The target is deoxyribodipyrimidine photo-lyase from the Bacillus cereus group, possibly just one domain of it: MQNKIIVMFQKDFRLYDNPALFEAVQSGEVLPVYVQDETFSIGSAAKWWLRHAIMDVQKQLKALGSTLIIRKGNTQEEILSLIKQLDITAEYWNSCYDPDRLKSNQKMKMILEDKGIICKEFNSHL

The starting design is an 86-residue minibinder: HELTPEQRRKIRRIERRARRRQRKVFREFMRKQAKIVDDALNDPDDSEEIDKEFKRRQNELAEKYKRAQRKIRIVLLIKLMRVRNQ

A model of the two together, with the target as the first chain:
Amino acid sequence: MQNKIIVMFQKDFRLYDNPALFEAVQSGEVLPVYVQDETFSIGSAAKWWLRHAIMDVQKQLKALGSTLIIRKGNTQEEILSLIKQLDITAEYWNSCYDPDRLKSNQKMKMILEDKGIICKEFNSHL
Amino acid sequence: HELTPEQRRKIRRIERRARRRQRKVFREFMRKQAKIVDDALNDPDDSEEIDKEFKRRQNELAEKYKRAQRKIRIVLLIKLMRVRNQ
């Protein structure tokens, strides 16, 4: 069996035109993950849009025999827990240029690479 | 000592069967995960009690998955050792 790869969903909840997902599907078994982390505050209209986007992508993933894995809590803690519990070998994500997410992703990458996890960031230009 | 062609063939078969079992366990995990996620999305009560139960269900499922995979790996190791010794 092949690698188990987390594909992080952060802002763009779509399956089409998703470089991280596209590469992950070709590289191993994919775990689509979203972490609901309260340190990334969003407004009421954005929460409504986000919820509908999540429901829509979940419906699409289920049609393909997959699912989102939704965690609630600190992103670093939840991802590290998943890696240990599920024997994850890699984490892929699409670039997110929000300053707070940029810093979080950079810190996460350093921690994961130190633990031997393959990290790949893809340029998602819209 | 190097393995015989017959031993190598047995090892490949044993490994293939273990991978098939691991894949089945993974698919079952994803199916049960989907149920947990759907329940949360279709009834979005955000009380702390509901969040705690959601986390409990997810952790319980992950631990069951971990145990099932460990069992497959242990059985695989035992079978491989037997082939190498016989």
């Amino acid at each position: 069996m092949q690698n188990k790869i987390i594909v992080m969903f952060q802002k763009d909840f779509r399956l089409y035109d998703n470089p991280a997902l596209f590469e992950a599907v070709q590289s191993g078994e994919v775990l689509p993950v979203y972490v609901q982390d309260e340190t990334f505050s969003i407004g009421s209209a954005a929460k409504w849009w986000l919820r509908h986007a999540i429901m829509d992508v979940q419906k699409q993933l289920k049609a393909l025999g997959s699912t989102l894995i939704i965690r609630k809590g600190n992103t670093q803690e939840e991802i590290l827990s998943l890696i240990k519990q599920l024997d994850i070998t890699a984490e892929y994500w699409n670039s997110c240029y929000d300053p707070d997410r940029l810093k979080s992703n950079q810190k996460m990458k350093m921690i994961l690479e130190d633990k031997g996890i393959i990290c790949k960031e893809f340029n998602s230009h819209l | 000592h190097e393995l015989t062609p017959e031993q190598r063939r047995k090892i490949r078969r044993i490994e293939r069967r273990a991978r098939r079992r691991q894949r089945k366990v993974f698919r079952e995990f994803m199916r049960k995960q989907a149920k947990i996620v759907d329940d949360a999305l279709n009834d979005p009560d955000d009380s702390e009690e509901i969040d705690k139960e959601f986390k409990r269900r997810q952790n319980e499922l992950a631990e069951k998955y971990k145990r099932a995979q460990r069992k497959i790996r242990i059985v695989l190791l035992i079978k491989l050792m037997r082939v190498r010794n016989q």

The binder lays two helices across the target's Thr67 and the strand from Ile69 to Lys72. Around these lie target helices carrying Arg51, Gln58, Lys62, Gln85 and Leu86, and a strand carrying Glu29 and Leu31. All structures and outcomes here are computed predictions, unverified by measurement.

## Trial 1

L41I/D51E/N59Y changes the binder's Leu41, nestled against the target's Ile54, Met55, Gln58 and Ile70; Asp51, salt-bridged to target Lys72; and Asn59, which grazes target Arg71 and Gln85. The prediction: probably a neutral change, so the starting design stays. Ile41 keeps a backbone hydrogen bond to target Arg51 but leaves Ile54 and Ile70. Glu51 loses the salt bridge, while Tyr59 rests on target Gln85, perhaps compensating.

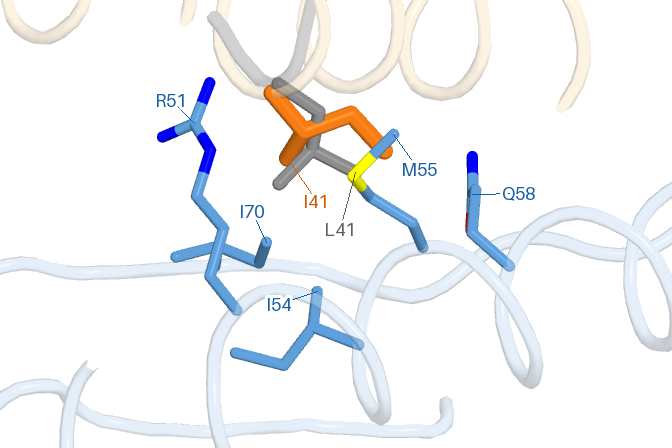
L41I, with the old side chain gray, the new one orange, and target Arg51, Ile54, Met55, Gln58 and Ile70 blue. Throughout, dashed lines are the polar contacts of just the one model drawn; a bond that most other predictions lack is treated as absent in the text.

## Trial 2

A40V/F54V/Q58R replaces the binder's peripheral Ala40; Phe54, which lies on target Ile70 and Lys72; and Gln58, hydrogen-bonded to that isoleucine's backbone. Here the swaps keep predicted binding steady and are not retained. Val54 loses contact and Arg58 meets the like-charged target Arg71, but a new salt bridge from binder Asp46 to target Lys72 may offset this.

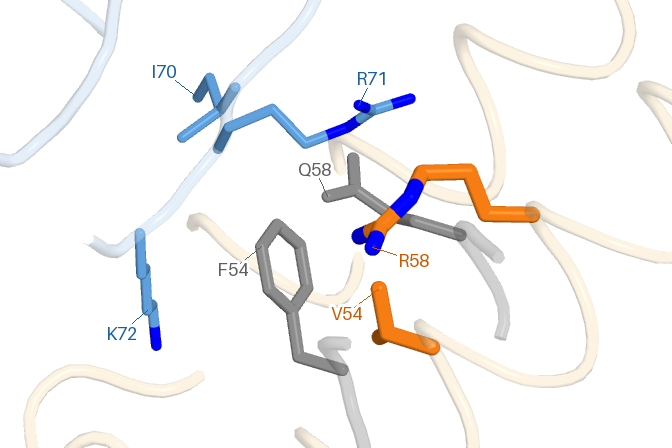
Q58R and F54V beside target Ile70, Arg71 and Lys72.

## Trial 3

A34Y/F54P alters binder Ala34, which sits on target Thr67, and again removes the Phe54 ring. If these swaps are introduced, binding is expected to weaken. Tyr34 reaches target Gln58 and Lys62, but neighbouring binder residues lose contacts, and Pro54 makes no lasting ones. The tyrosine may crowd the interface, or proline may disturb the second helix.

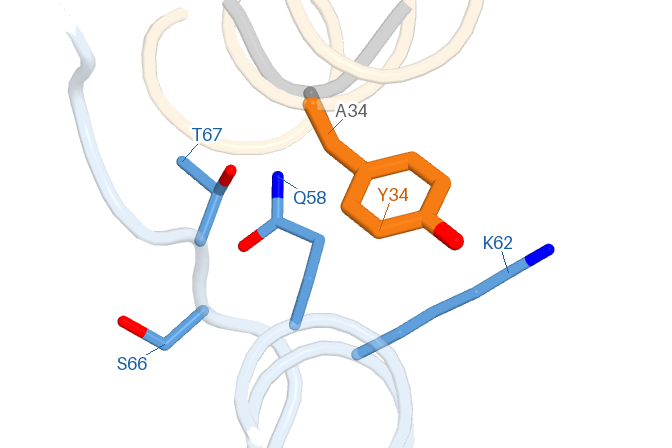
A34Y among target Gln58, Lys62, Ser66 and Thr67.

## Trial 4

F29L/L41F/F54T changes binder Phe29, which touches target Leu86, along with Leu41 and Phe54, both against target Ile70. The variant's predicted affinity comes out behind the best design so far. Leu29 hardly reaches Leu86, Thr54 disengages, and Phe41 loses the hydrogen bond to target Arg51. A ring may fit poorly at position 41, though the other losses could also matter.

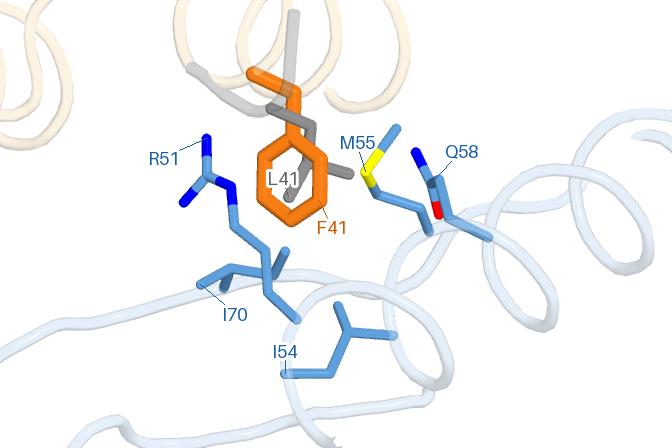
L41F with target Arg51, Ile54, Met55, Gln58 and Ile70.

## Trial 5

R23Y/A34S/Y65R replaces binder residues resting on target Met1, Thr67 and Leu86, respectively. These swaps greatly reduce predicted affinity. The binder can no longer be placed reliably, so no contacts explain the result. One possibility is that charged arginine is a poor partner for nonpolar Leu86.

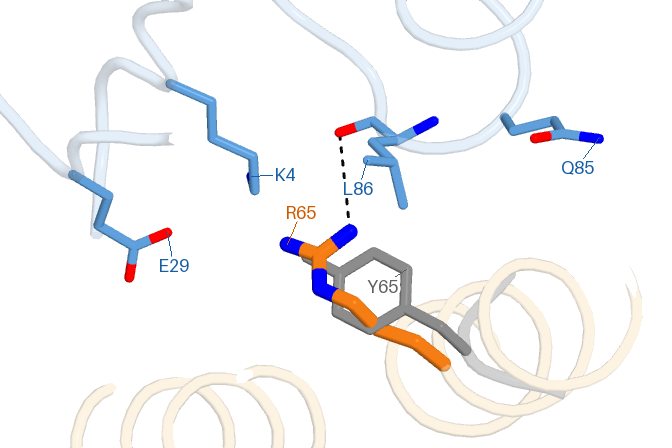
Y65R near target Lys4, Glu29, Gln85 and Leu86.

## Trial 6

D38Q/L41W changes the well-packed Leu41 and binder Asp38, which hydrogen-bonds to target Gln58 and forms a salt bridge with Lys62. The prediction: probably a far worse binder. No dependable bound arrangement emerges. Removing the charge while forcing tryptophan into a leucine's space plausibly upsets this end of the first helix.

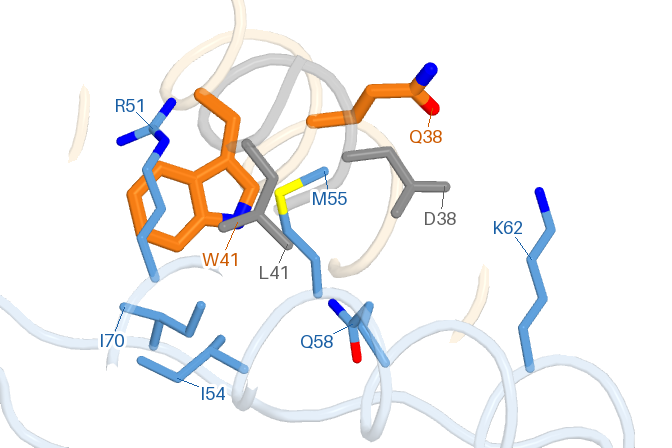
L41W and D38Q with target Arg51, Ile54, Met55, Gln58, Lys62 and Ile70.

## Trial 7

M30H/P44E replaces binder Met30, lying on target Thr67, and Pro44, a loop residue that skims target Arg51. Here the pair sharply lowers predicted binding. Yet His30 hydrogen-bonds to target Ser66 and the Thr67 backbone, and Glu44 leans on Arg51, so the contacts offer little explanation. Burying a polar ring or loosening the loop may cost more than they repay.

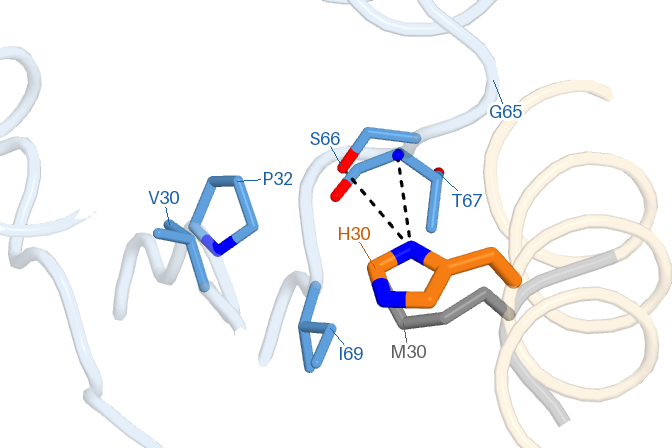
M30H near target Gly65, Ser66, Thr67 and Ile69.

## Trial 8

Q33L/F54N/K55R changes binder Gln33, on target Thr67 and Ile69; Phe54, on target Ile70 and Lys72; and Lys55, hydrogen-bonded to the Lys72 backbone. With these swaps, binding is expected to improve, and the variant becomes the best design so far.

Leu33 covers the same residues as the glutamine, and its nonpolar side chain probably suits Ile69 better. Arg55 forms a salt bridge with target Glu78, despite lying against the positive Arg71. Asn54 makes no stable contact, while binder Asp46 pairs with Lys72. No single swap can take the credit.

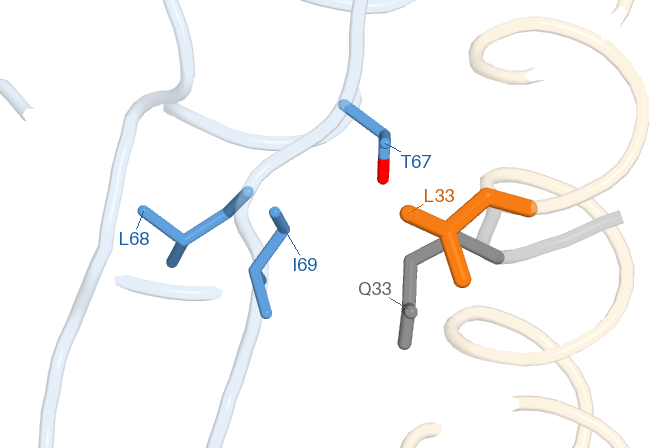
Q33L against target Thr67, Leu68 and Ile69.

## Trial 9

Q22D/F29Y/A34L alters binder Gln22, at the fringe of target Met1; Phe29, on target Leu86; and Ala34, now against target Lys62 and Thr67. Computed affinity comes out far behind the best design so far. The new residues keep those partners, but binder Met30 slips off Thr67 and Asp38 packs less against Lys62. Tyrosine, serine and leucine at position 34 have all accompanied losses, suggesting room only for alanine, though none is tested alone.

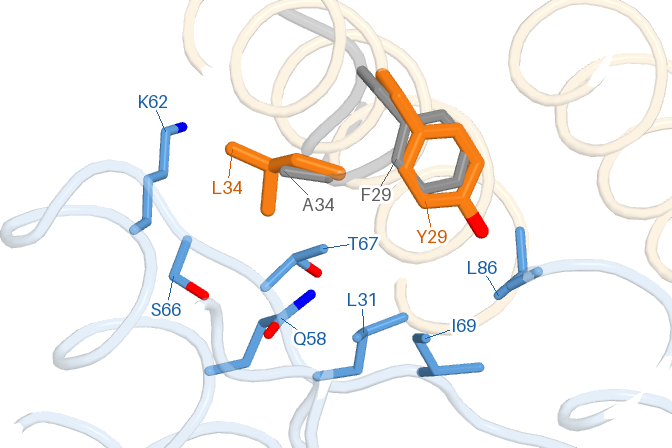
A34L and F29Y with target Leu31, Lys62, Thr67, Ile69 and Leu86.

## Trial 10

F26D/Q58E replaces binder Phe26, which covers target Glu29 and Leu31, and binder Gln58, now only brushing target Ile69 to Arg71. The pair reduces modelled affinity. Glu58 gains a salt bridge to Arg71, but Asp26 gives up the ring's packing and brings a negative charge near Glu29, probably the larger effect.

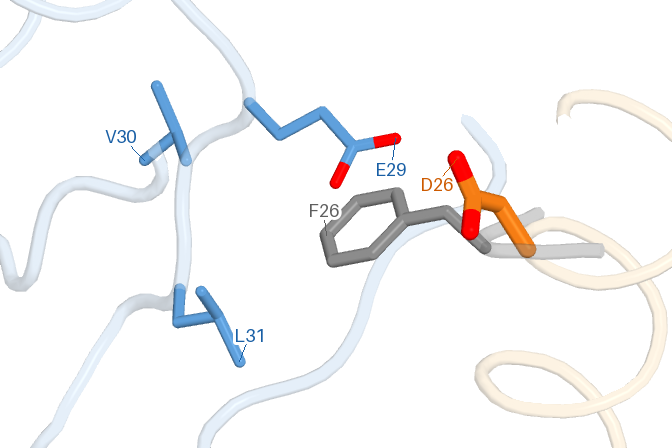
F26D beside target Glu29, Val30 and Leu31.

## Trial 11

D51H/N59D changes binder Asp51, now simply resting on target Lys72, and Asn59, now hydrogen-bonded to target Gln85. The prediction: probably neutral, and the swaps are set aside. His51 and Asp59 reproduce both contacts, which likely explains the tie.

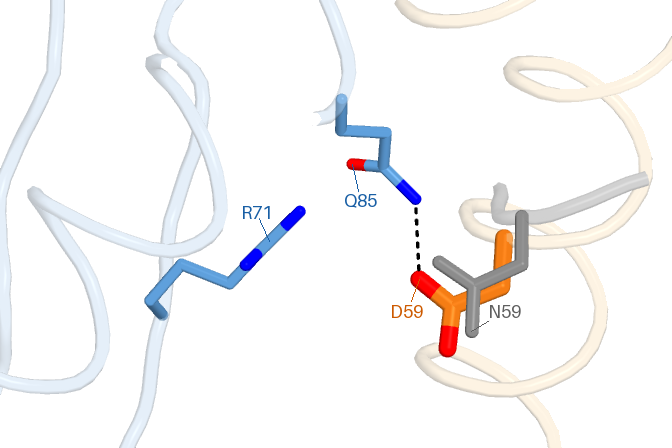
N59D with target Arg71 and Gln85.

## Trial 12

R23N/F29M replaces binder Arg23, just within reach of target Glu29, and Phe29, on target Leu86. Here the swaps lower predicted binding. Asn23 stays marginal and Met29 still meets Leu86, but binder Leu33 loses target Thr67. Leucine, tyrosine and methionine at position 29 all appear in losing combinations, so phenylalanine's particular shape may matter.

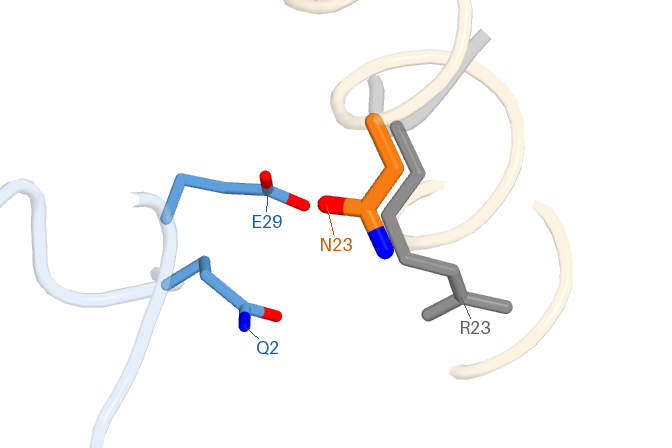
R23N near target Gln2 and Glu29.

## Trial 13

Q22L/D51Y changes binder Gln22, which scarcely meets target Met1, and Asp51, on target Lys72. If both are introduced, binding is predicted to improve, making this the best design so far.

Leu22 settles against Met1 and makes a backbone hydrogen bond to target Gln2. Tyr51 lies along Lys72 and hydrogen-bonds to its backbone, while binder Tyr65 gains a bond to target Lys4. Leucine plausibly suits the nonpolar methionine, and tyrosine can cover lysine's carbon chain while offering a hydroxyl. Either swap, or both, may be responsible.

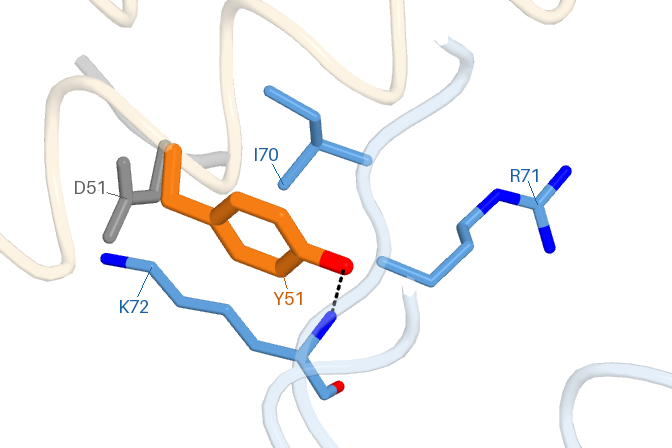
D51Y beside target Ile70, Arg71 and Lys72.

## Trial 14

R27K/N59D alters binder Arg27, which grazes target Gly65, and Asn59, bonded to target Gln85. Predicted affinity comes out even with the best design so far, which stays. Both interactions persist, as is reasonable for such similar side chains.

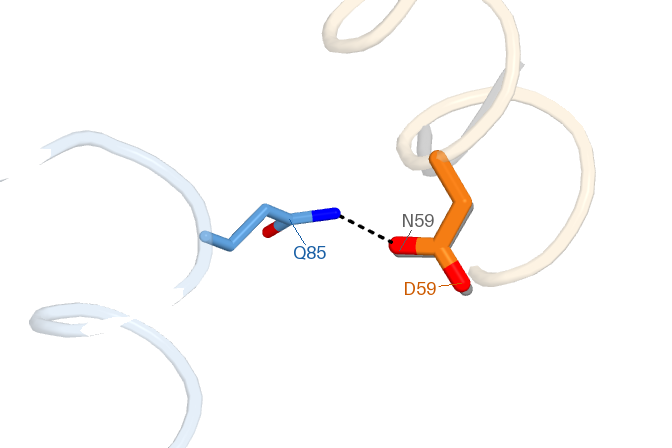
N59D facing target Gln85.

## Trial 15

L22M/M30K/D46S replaces binder Leu22, on target Met1; Met30, on target Thr67; and Asp46, paired with target Lys72. The swaps strongly reduce computed affinity. Met22 loses the bond to target Gln2, Lys30 shifts to target Leu31, and Ser46 gives up the salt bridge. Together with the histidine result, this hints that position 30 prefers a nonpolar residue, although all three changes could contribute.

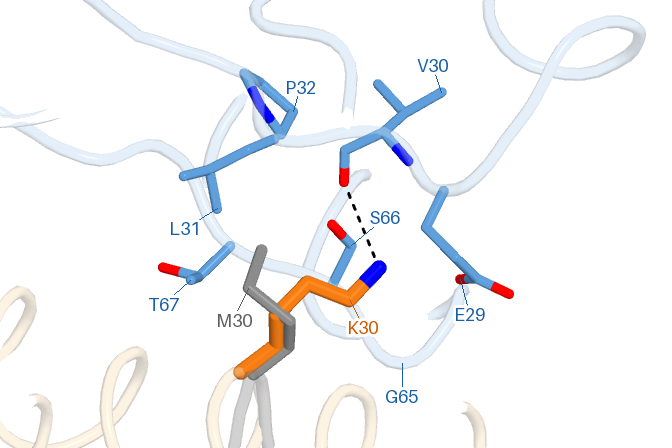
M30K among target Glu29, Leu31, Pro32, Ser66 and Thr67.

## Trial 16

N59D/Q86E changes binder Asn59, the partner of target Gln85, and the binder's terminal Gln86, which has no regular partner. The prediction: probably a neutral change, and it is not carried forward. Asp59 keeps the hydrogen bond and Glu86 remains free, so position 59 seems to accept amide or acid alike.

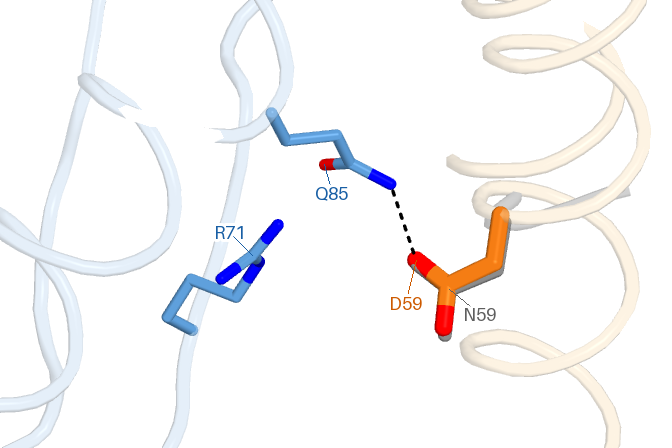
N59D alongside target Arg71 and Gln85.

## Trial 17

L33V/A40Y replaces binder Leu33, on target Thr67 and Ile69, and Ala40, which has no lasting contact. Here the swaps leave predicted binding level and are not kept. The shorter Val33 loses Ile69, while Tyr40 hydrogen-bonds to target Gln36 and touches Ile70. Loss and gain may cancel.

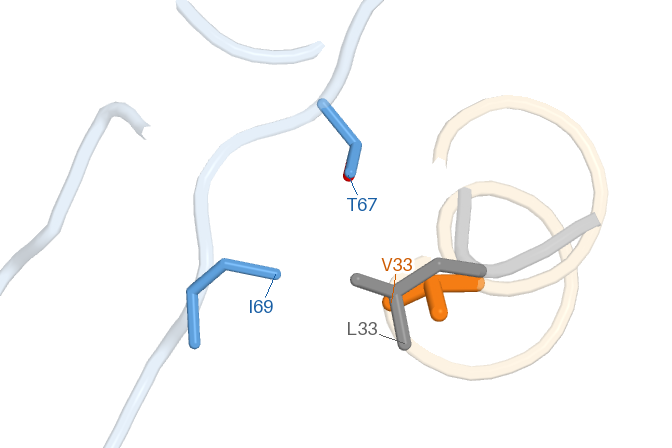
L33V against target Thr67 and Ile69.

## What this target wants

The overall best design carries Q22L/Q33L/D51Y/F54N/K55R and is predicted to bind far better than the start, with a confidently modelled interface: HELTPEQRRKIRRIERRARRRLRKVFREFMRKLAKIVDDALNDPDDSEEIYKENRRRQNELAEKYKRAQRKIRIVLLIKLMRVRNQ

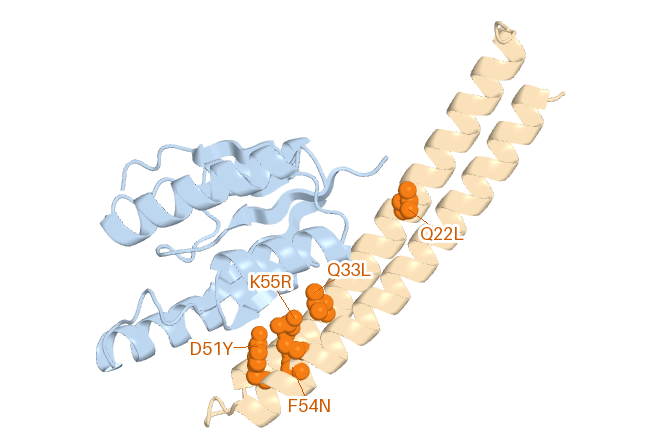
The final complex, with the target pale blue, the binder pale orange and side chains that differ from the start as orange spheres.

Because the swaps come in groups, preferences at single positions are inferences. Along the binder's first helix, the predictions favor a nonpolar face: Leu22 on target Met1, Phe26 on target Glu29 and Leu31, Phe29 on target Leu86, Met30 on target Thr67, and Leu33 spanning Thr67 and Ile69. Further along, they favor a small Ala34, an acidic Asp38 opposite target Lys62, and leucine or isoleucine at position 41.

In the binder's loop and second helix, they favor Asp46 and Tyr51 at target Lys72, Arg55 paired with target Glu78, and Tyr65 reaching target Lys4 and Leu86. Binder position 59 is tolerant, and position 54 needs no ring.

The predictions argue against polar or charged residues at binder positions 26 and 30, replacing Phe29, enlarging Ala34, aromatics at 41, proline at 54 and arginine at 65. They also suggest caution in removing the acids at 38 and 46.